The starting design was a nanobody directed at the small ribosomal subunit protein bS6 from an unclassified member of the Microgenomates group.

Target sequence: MNQYELTIIVPATAESVASLKEVIKKLITAFKGKIIEEMDWGERSLAYAIAKYDKGFYLHFLVELPQAAVNDLEKKVRQQKGIIRSLLVKKQ

Starting nanobody: QVQLQESGGGLVQAGGSLRLSCAASGRTDSLNFMGWFRQAPGKEREFVAAVNWSIGSTYYADSVKGRFTISRDNAKNTVFLQMNSLKPEDTAVYYCAGFRAFNIRTGRPVNAYWGKGTQVTVSS

Predicted complex (target, then binder):
Amino acid sequence: MNQYELTIIVPATAESVASLKEVIKKLITAFKGKIIEEMDWGERSLAYAIAKYDKGFYLHFLVELPQAAVNDLEKKVRQQKGIIRSLLVKKQ
Amino acid sequence: QVQLQESGGGLVQAGGSLRLSCAASGRTDSLNFMGWFRQAPGKEREFVAAVNWSIGSTYYADSVKGRFTISRDNAKNTVFLQMNSLKPEDTAVYYCAGFRAFNIRTGRPVNAYWGKGTQVTVSS
């Protein structure tokens, strides 16, 4: 298992932050991942408006994942309704 | 630079209540969170409670859940900590903090500004 950083931008509302956090945590577990660190970075302006959003709430996870699960997790996260943007990169 | 001014500390009997206030001034637009930390003599400073400034999400240490409530007044750039059912173990200097990000698992703030602290003493 290697370490990965998952950064997620969601709508800046309490409901979206709470619900999408739970969805992402369940996906990480479903792909045999473990959450090592969980950071709330807060609201930031987006470089470009995405759909109706010019601001987003940034969530950051440090996770351990099997190498074989990385591409599939990334695809599933990108497919989640409500997520503005996501990025999954290897830490090391 | 950010300035933080705490008030509301004091001496109270166990089972009693106190309300702490912290007013923020200066360049507060860089803060995403405000919160409270405490330090008892001979111990490390520990997380108590935080609130996200933009969306109002709240975070609590396990030791204070159900007894303490953090809230904010947007118009005054002020956060409050309502402390109920106080125990002698709650005795500490309480520090207000403003910070950019928050590690939920360790309670550690990122890029924090700190107030000078206010003493809370809970007698048995």

All structures and binding effects described here were computed; none was measured in a laboratory. Residues are numbered sequentially along each chain, not by an antibody scheme.

The binder's CDR3 lay along a target strand, with Phe102 and Ile104 forming backbone-to-backbone hydrogen bonds to target Asp40 and Glu38. Around them, the binder's Ala101 met target Trp41, Asn103 met target Met39, and Arg105 reached target Ile35 and Glu37. In CDR1, Asn32 hydrogen-bonded to the backbone of target Trp41, and Phe33 rested on target Asp40.

From CDR2, Tyr59 hydrogen-bonded to that same aspartate, Ser54 touched target Glu43, and Asn52 touched target Phe57. The binder's Ile55 covered a patch formed by target Ala12, Thr13, Val17 and Phe57. Each variant was made by changing the best design so far, the incumbent, and was compared with it.

## Variant 1: CDR1

Asn32→Thr/Phe33→Ile was predicted to bind worse, and the starting design remained the incumbent. The variant could not be placed reliably, so its contacts are unknown. Threonine may be too short to copy the asparagine's bond to the backbone of target Trp41, and isoleucine offers target Asp40 no flat ring, but neither change was isolated.

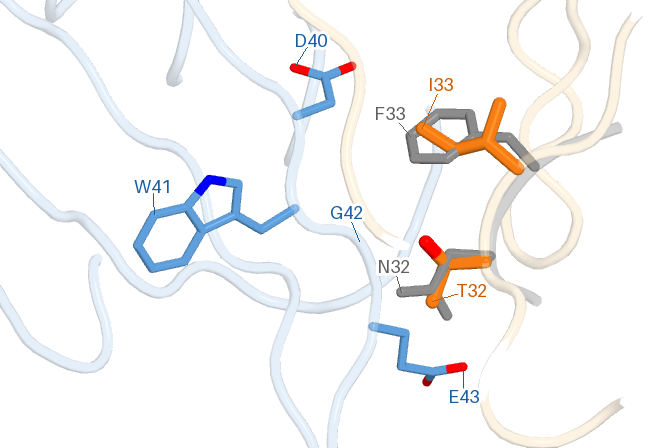
Asn32→Thr/Phe33→Ile beside target Asp40, Trp41, Gly42 and Glu43, with old side chains gray, new ones orange and target residues blue. Each close-up shows one of several predicted models, with close polar atoms joined by dashes; the text follows the consensus of the predictions, so the two can differ.

## Variant 2: CDR1 and CDR3

Phe33→His/Phe102→Lys was expected to hurt and was dropped. Both phenylalanines had met target Asp40, the first by packing and the second through its backbone. More polar replacements might seem to suit an acidic neighbor, yet no dependable binding arrangement emerged.

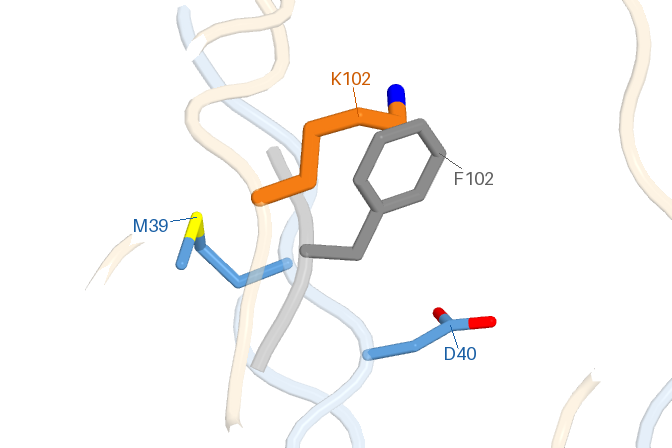
Phe102→Lys near target Met39 and Asp40, with the variant laid onto the earlier design's pose.

## Variant 3: CDR2 and CDR3

With Ser54→Asn/Phe102→Gly, predicted binding was worse, and the incumbent stayed. The docking became uncertain. Glycine could have loosened the backbone that paired with target Asp40, or the larger asparagine could have crowded target Glu43.

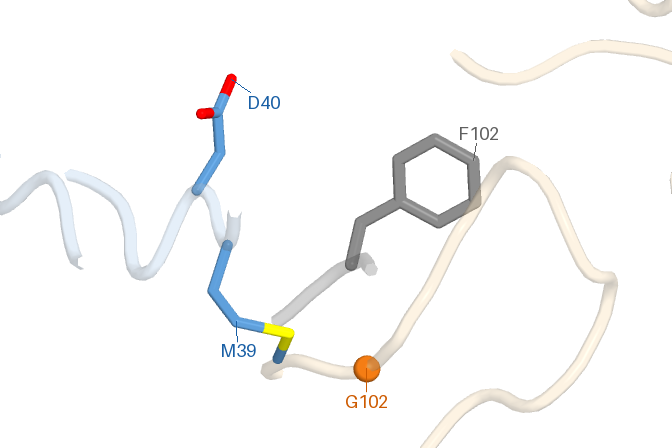
Phe102→Gly near target Met39 and Asp40, with the variant superimposed on the earlier design's pose.

## Variant 4: position 102

Phe102→Glu alone was expected to hurt and was not kept. No trustworthy placement was found. Although glutamate can in principle make the same backbone bond to target Asp40, it brings a negative charge toward an acidic strand. The result suggests that the side chain matters even where the backbone makes the contact.

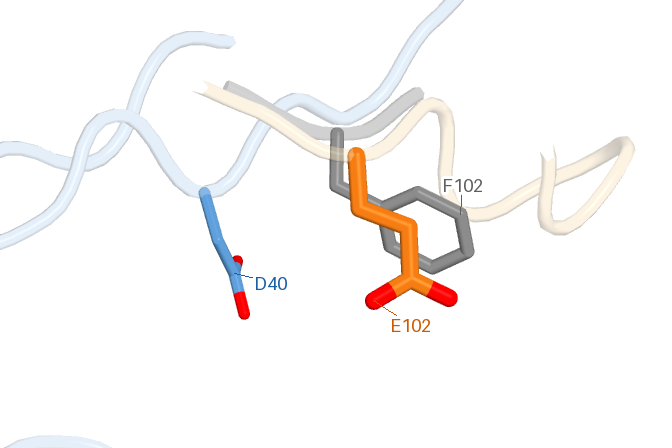
Phe102→Glu beside target Asp40.

## Variant 5: CDR2 and CDR3

The Tyr59→Arg/Ala101→Arg variant was predicted to bind worse and was set aside. Its position on the target was unresolved. It gave up the tyrosine that both bonded to and leaned on target Asp40, and put a long, charged side chain where a methyl group had met target Trp41. Either could have outweighed any attraction to the acidic surface.

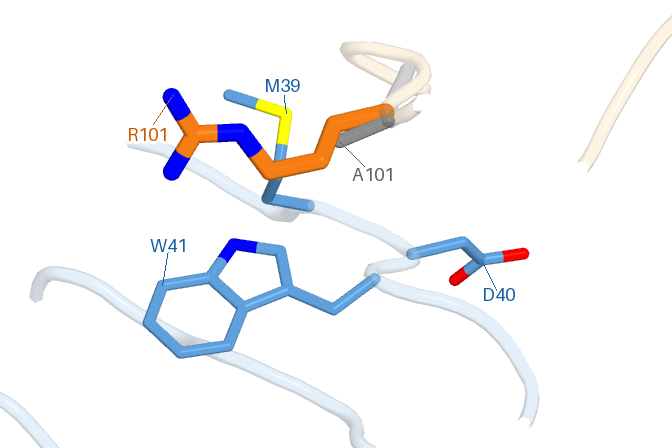
Ala101→Arg among target Met39, Asp40 and Trp41.

## Variant 6: position 103

Asn103→Lys was predicted to bind far better and became the incumbent. Asparagine had touched only target Met39, whereas the longer lysine also lay against target Glu37. The binder's Ala101 now reached Met39 too, and its Arg105 gained a backbone hydrogen bond with Glu37, though it came near the like-charged target Lys25. A closer fit of CDR3 along the strand plausibly explains the gain.

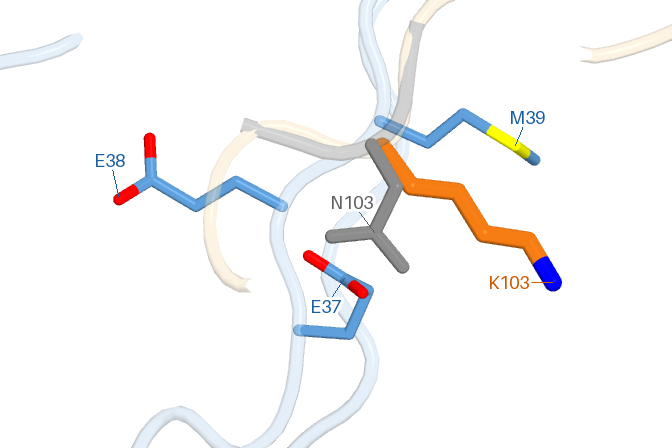
Asn103→Lys alongside target Glu37, Glu38 and Met39.

## Variant 7: position 100

Arg100→Lys was expected to make little difference, so arginine stayed. It had rested against target Trp41, close to the positive charge of target Arg44. Lysine only grazed the tryptophan, while the binder's Phe33 picked up contact with it, perhaps making up the loss.

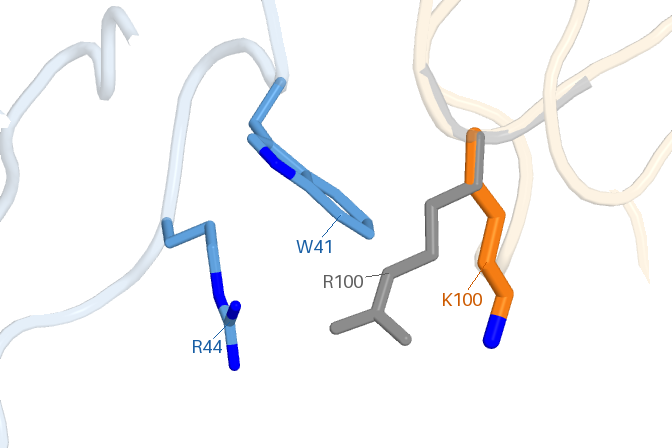
Arg100→Lys near target Trp41 and Arg44.

## Variant 8: CDR1 and CDR3

Phe33→Arg/Arg100→Lys/Arg105→Asn was expected to hurt greatly and was discarded. The complex could not be modelled with confidence. Since the lysine had been neutral alone, suspicion falls on the other changes. One removed the ring over target Asp40. The other removed an arginine that, in the incumbent, hydrogen-bonded to the backbone of target Ile35 and formed a salt bridge with target Glu38.

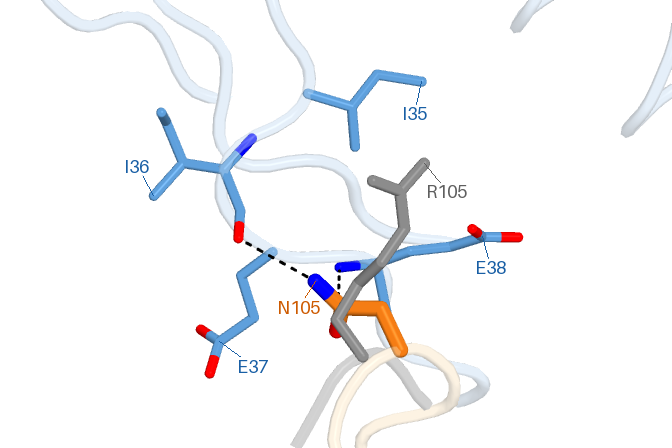
Arg105→Asn beside target Ile35, Ile36, Glu37 and Glu38.

## Variant 9: CDR2 and CDR3

Predicted binding was worse for Ile55→Leu/Arg100→Tyr/Ile104→Val, leaving the incumbent in place. Leucine kept target Thr13, Val17 and Phe57 but lost Ala12 and Ala14. Tyrosine traded packing against target Trp41 for a hydrogen bond to target Arg44, and valine preserved the contacts with target Glu38 and Asp40. Poorer coverage of the patch under position 55 is one possible cause.

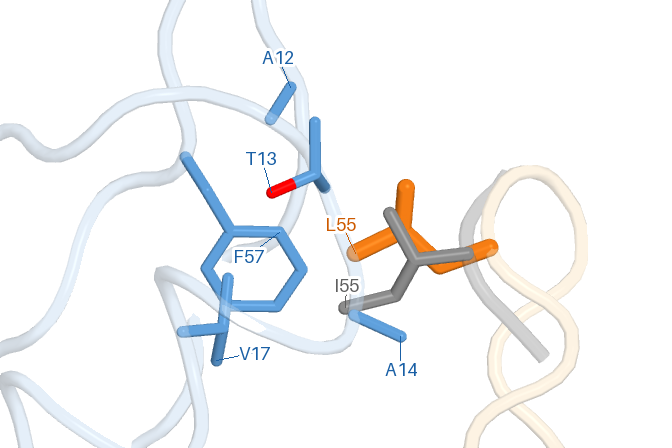
Ile55→Leu against target Ala12, Thr13, Ala14, Val17 and Phe57.

## Variant 10: CDR2 and CDR3

Ser57→Leu/Arg100→Gln/Phe102→Leu was expected to help, and all three changes were carried forward. Serine had made no lasting contact, but leucine at 57 reached Ala14 and Val17 on a target helix, taking over Val17 from the binder's Ile55. Glutamine only brushed target Asp40 and Trp41 and removed the positive charge near target Arg44. Leu102 kept the backbone bond to Asp40.

Elsewhere in the binder, Phe33 gained contact with target Trp41, while Arg105 moved away from target Lys25 and lost its backbone bond with target Glu37. New hydrophobic packing and reduced repulsion may both have contributed.

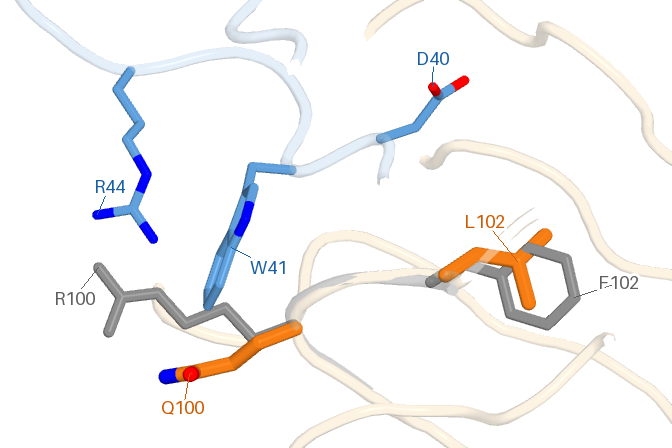
Phe102→Leu and Arg100→Gln near target Asp40, Trp41 and Arg44.

## Variant 11: CDR1 and CDR2

Phe33→Ile/Ile55→Tyr was predicted to bind far worse and went no further. No convincing complex was obtained. The phenylalanine had spanned target Asp40 and Trp41, and the isoleucine had fitted against target Ala12, Thr13 and Phe57. Losing the ring at one site or adding too much bulk at the other could account for the result.

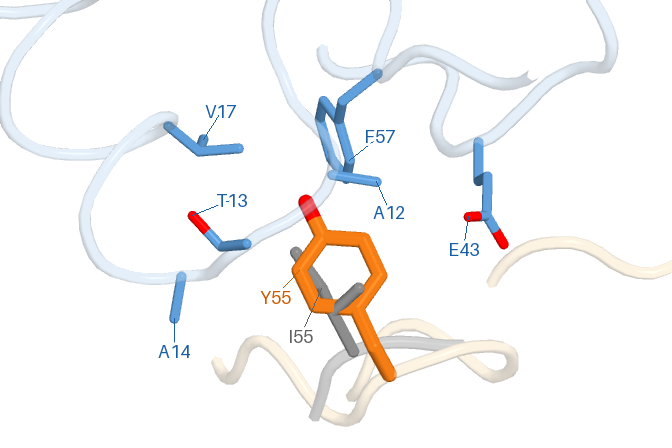
Ile55→Tyr among target Ala12, Thr13, Ala14, Val17, Glu43 and Phe57.

## Variant 12: all three CDRs

Together, Asn32→Leu/Leu57→Ile/Leu102→Pro were expected to hurt badly, and the incumbent stood. Leu32 lost the bond to the backbone of target Trp41. Proline, which has no backbone NH to donate, lost the pairing with target Asp40. Ile57 kept its helix contacts and added target Phe57, which the binder's Asn52 no longer touched. The missing hydrogen bonds seem the likelier source of harm.

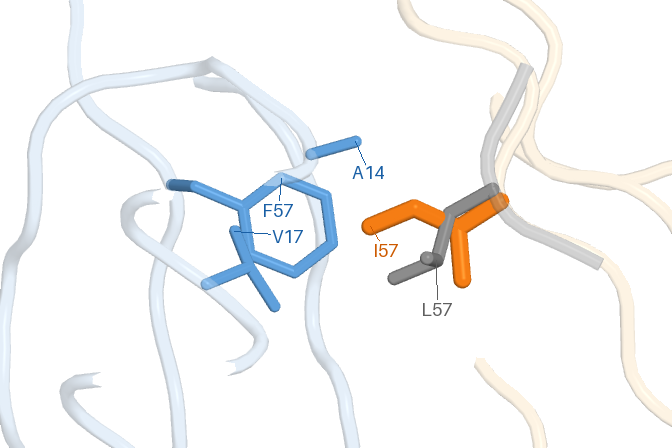
Leu57→Ile against target Ala14, Val17 and Phe57.

## Variant 13: position 103

The reversion Lys103→Asn was predicted to bind about equally well, and lysine was retained. In this incumbent, lysine had lain against target Glu37 and formed a salt bridge with it; asparagine kept only target Met39. The contacts do not explain why that loss cost so little. Lysine's earlier advantage apparently depended on the rest of the design.

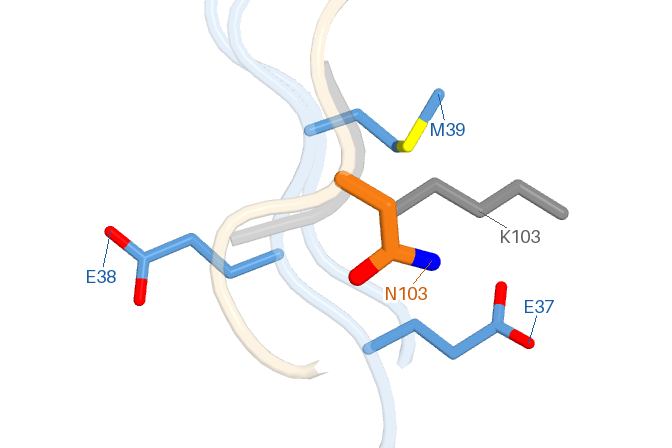
Lys103→Asn alongside target Glu37, Glu38 and Met39.

## Variant 14: position 100

Gln100→Ile was expected neither to help nor to hurt, so glutamine remained. Isoleucine made firmer contact with target Trp41 than glutamine had. As in the earlier lysine variant, how closely this position met the tryptophan seemed to count for little.

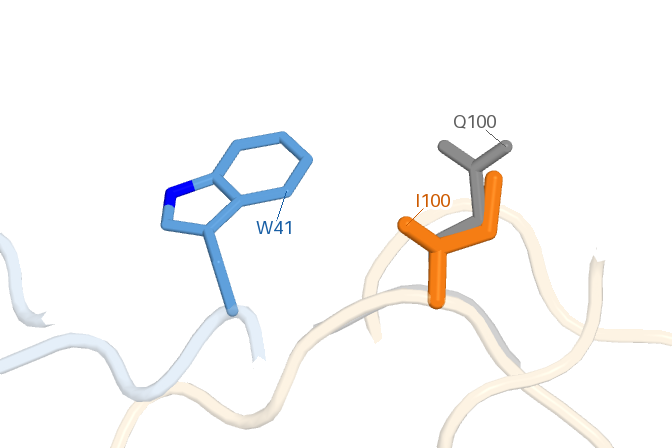
Gln100→Ile beside target Trp41.

## Variant 15: CDR2 and CDR3

Leu57→Ile/Lys103→Glu was predicted to bind better and became the incumbent. Ile57 again added target Phe57 to its contacts with target Ala14 and Val17. Glu103 gave up the lysine's salt bridge, but lay along target Glu37, Glu38 and Met39 and hydrogen-bonded to the backbone of Glu38. The binder's Arg108 now formed a salt bridge with Glu37, and its Val110 reached Met39.

Arg108 may have made an acid tolerable beside this acidic strand. Neither change was tried alone, so the credit cannot be divided.

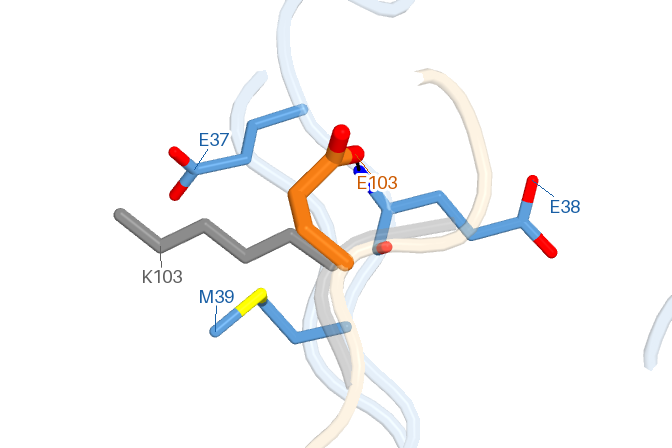
Lys103→Glu alongside target Glu37, Glu38 and Met39.

## Variant 16: CDR1 and CDR3

For Phe33→Pro/Leu102→Phe/Arg105→Gly, the prediction was far worse binding, and none was kept. Pro33 and Gly105 made no sustained contact, whereas Phe102 held the backbone bond to target Asp40. The binder's Asn32 lost its bond to target Trp41, Asn52 left target Phe57, and Glu103 sat near the like charge of target Glu37. Ser54 exchanged packing for a hydrogen bond to target Glu43. The losses at 33 and 105 probably unsettled their neighbors.

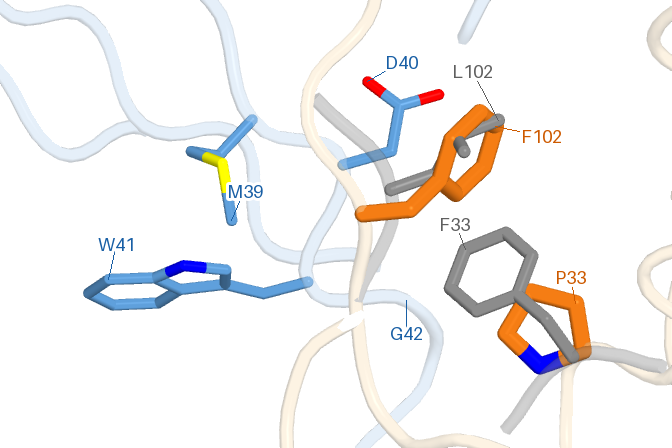
Leu102→Phe and Phe33→Pro near target Met39, Asp40, Trp41 and Gly42.

## Variant 17: position 105

On its own, Arg105→Phe was expected to hurt greatly, and arginine stayed. The ring lay across target Ile35 through Glu38 but could not replace the hydrogen bond to the backbone of Ile35. The binder also lost Arg108's salt bridge with target Glu37, Phe33's contact with target Trp41 and Ile57's with target Phe57, while gaining contact with target Gly42 and a hydrogen bond to target Glu43. Broad packing appears a poor substitute for arginine's polar reach and charge.

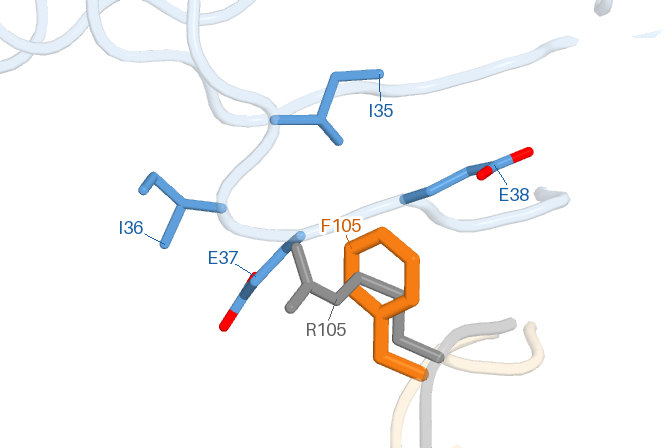
Arg105→Phe against target Ile35, Ile36, Glu37 and Glu38.

## Variant 18: position 59

Tyr59→Glu was predicted to bind far worse and was dropped. Tyrosine had given target Asp40 a hydrogen bond and a ring to rest against. Glutamate supplied neither and placed a negative charge nearby, a likely source of repulsion. The binder's Phe33 also lost touch with target Trp41.

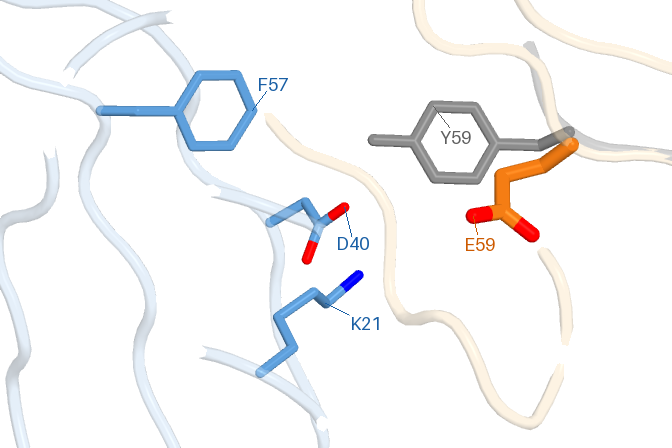
Tyr59→Glu near target Lys21, Asp40 and Phe57.

## Variant 19: CDR2 and CDR3

Ile55→Val/Glu103→Ala/Ile104→Ala was expected to hurt, and the incumbent was unchanged. Valine touched the same target residues as isoleucine. Ala103 kept only target Met39, losing the bond to target Glu38, while Ala104 held its backbone pairing but no longer reached target Asp40. The binder's Val110 left Met39, and its Ser54 gained a bond to target Glu43. The shortened CDR3 side chains probably covered too little of the strand.

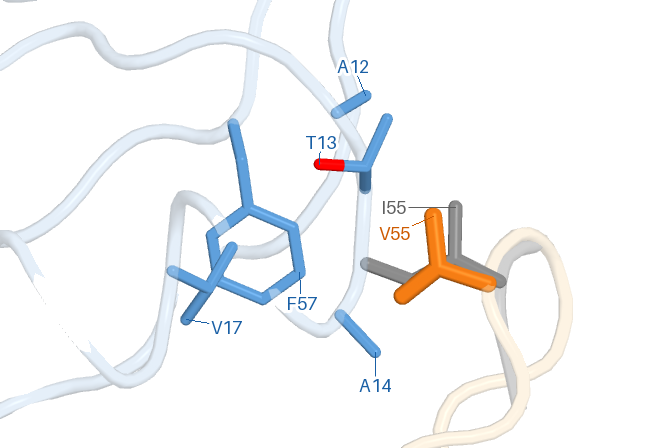
Ile55→Val against target Ala12, Thr13, Ala14, Val17 and Phe57.

## The final design

The best design overall was variant 15, carrying Ser57→Ile/Arg100→Gln/Phe102→Leu/Asn103→Glu relative to the start. It was predicted to bind far better than the starting nanobody, and its interface was modelled with confidence.

Final sequence: QVQLQESGGGLVQAGGSLRLSCAASGRTDSLNFMGWFRQAPGKEREFVAAVNWSIGITYYADSVKGRFTISRDNAKNTVFLQMNSLKPEDTAVYYCAGFQALEIRTGRPVNAYWGKGTQVTVSS

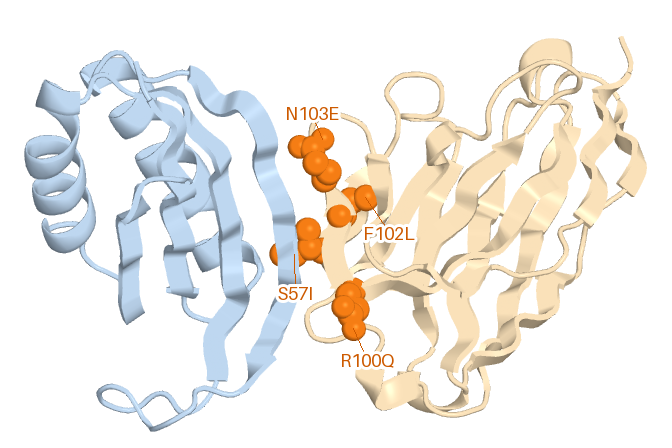
The whole final complex, with the target pale blue, the binder pale orange and the side chains that differ from the start as orange spheres.

## What this target wants

The predictions favor a CDR3 whose backbone pairs with target Asp40 and Glu38 through binder positions 102 and 104. Leucine or phenylalanine suited 102, and isoleucine suited 104. Glutamate at 102 was expected to hurt, and lysine, glycine and proline there appeared only in losing combinations. Position 103 did well with long side chains of either charge lying along target Glu37 and Met39, though the benefit depended on context. Position 100 tolerated several kinds of residue.

Around that strand, the predictions most clearly favor keeping the binder's Tyr59 against target Asp40 and its Arg105 within reach of the Ile35 backbone; avoid an acid at the former and phenylalanine at the latter. The binder's Asn32, Phe33 and Ala101 by target Trp41 also look worth preserving, although they were only changed in combinations. Its Arg108 and Val110, never varied, added contacts with target Glu37 and Met39.

On the patch formed by target Ala12 through Ala14, Val17 and Phe57, the predictions favor branched aliphatic side chains, with isoleucine at both binder positions 55 and 57 in the best design. Overall, they favor adding hydrophobic coverage there while preserving the hydrogen bonds along the strand, rather than simply adding positive charge to meet an acidic surface.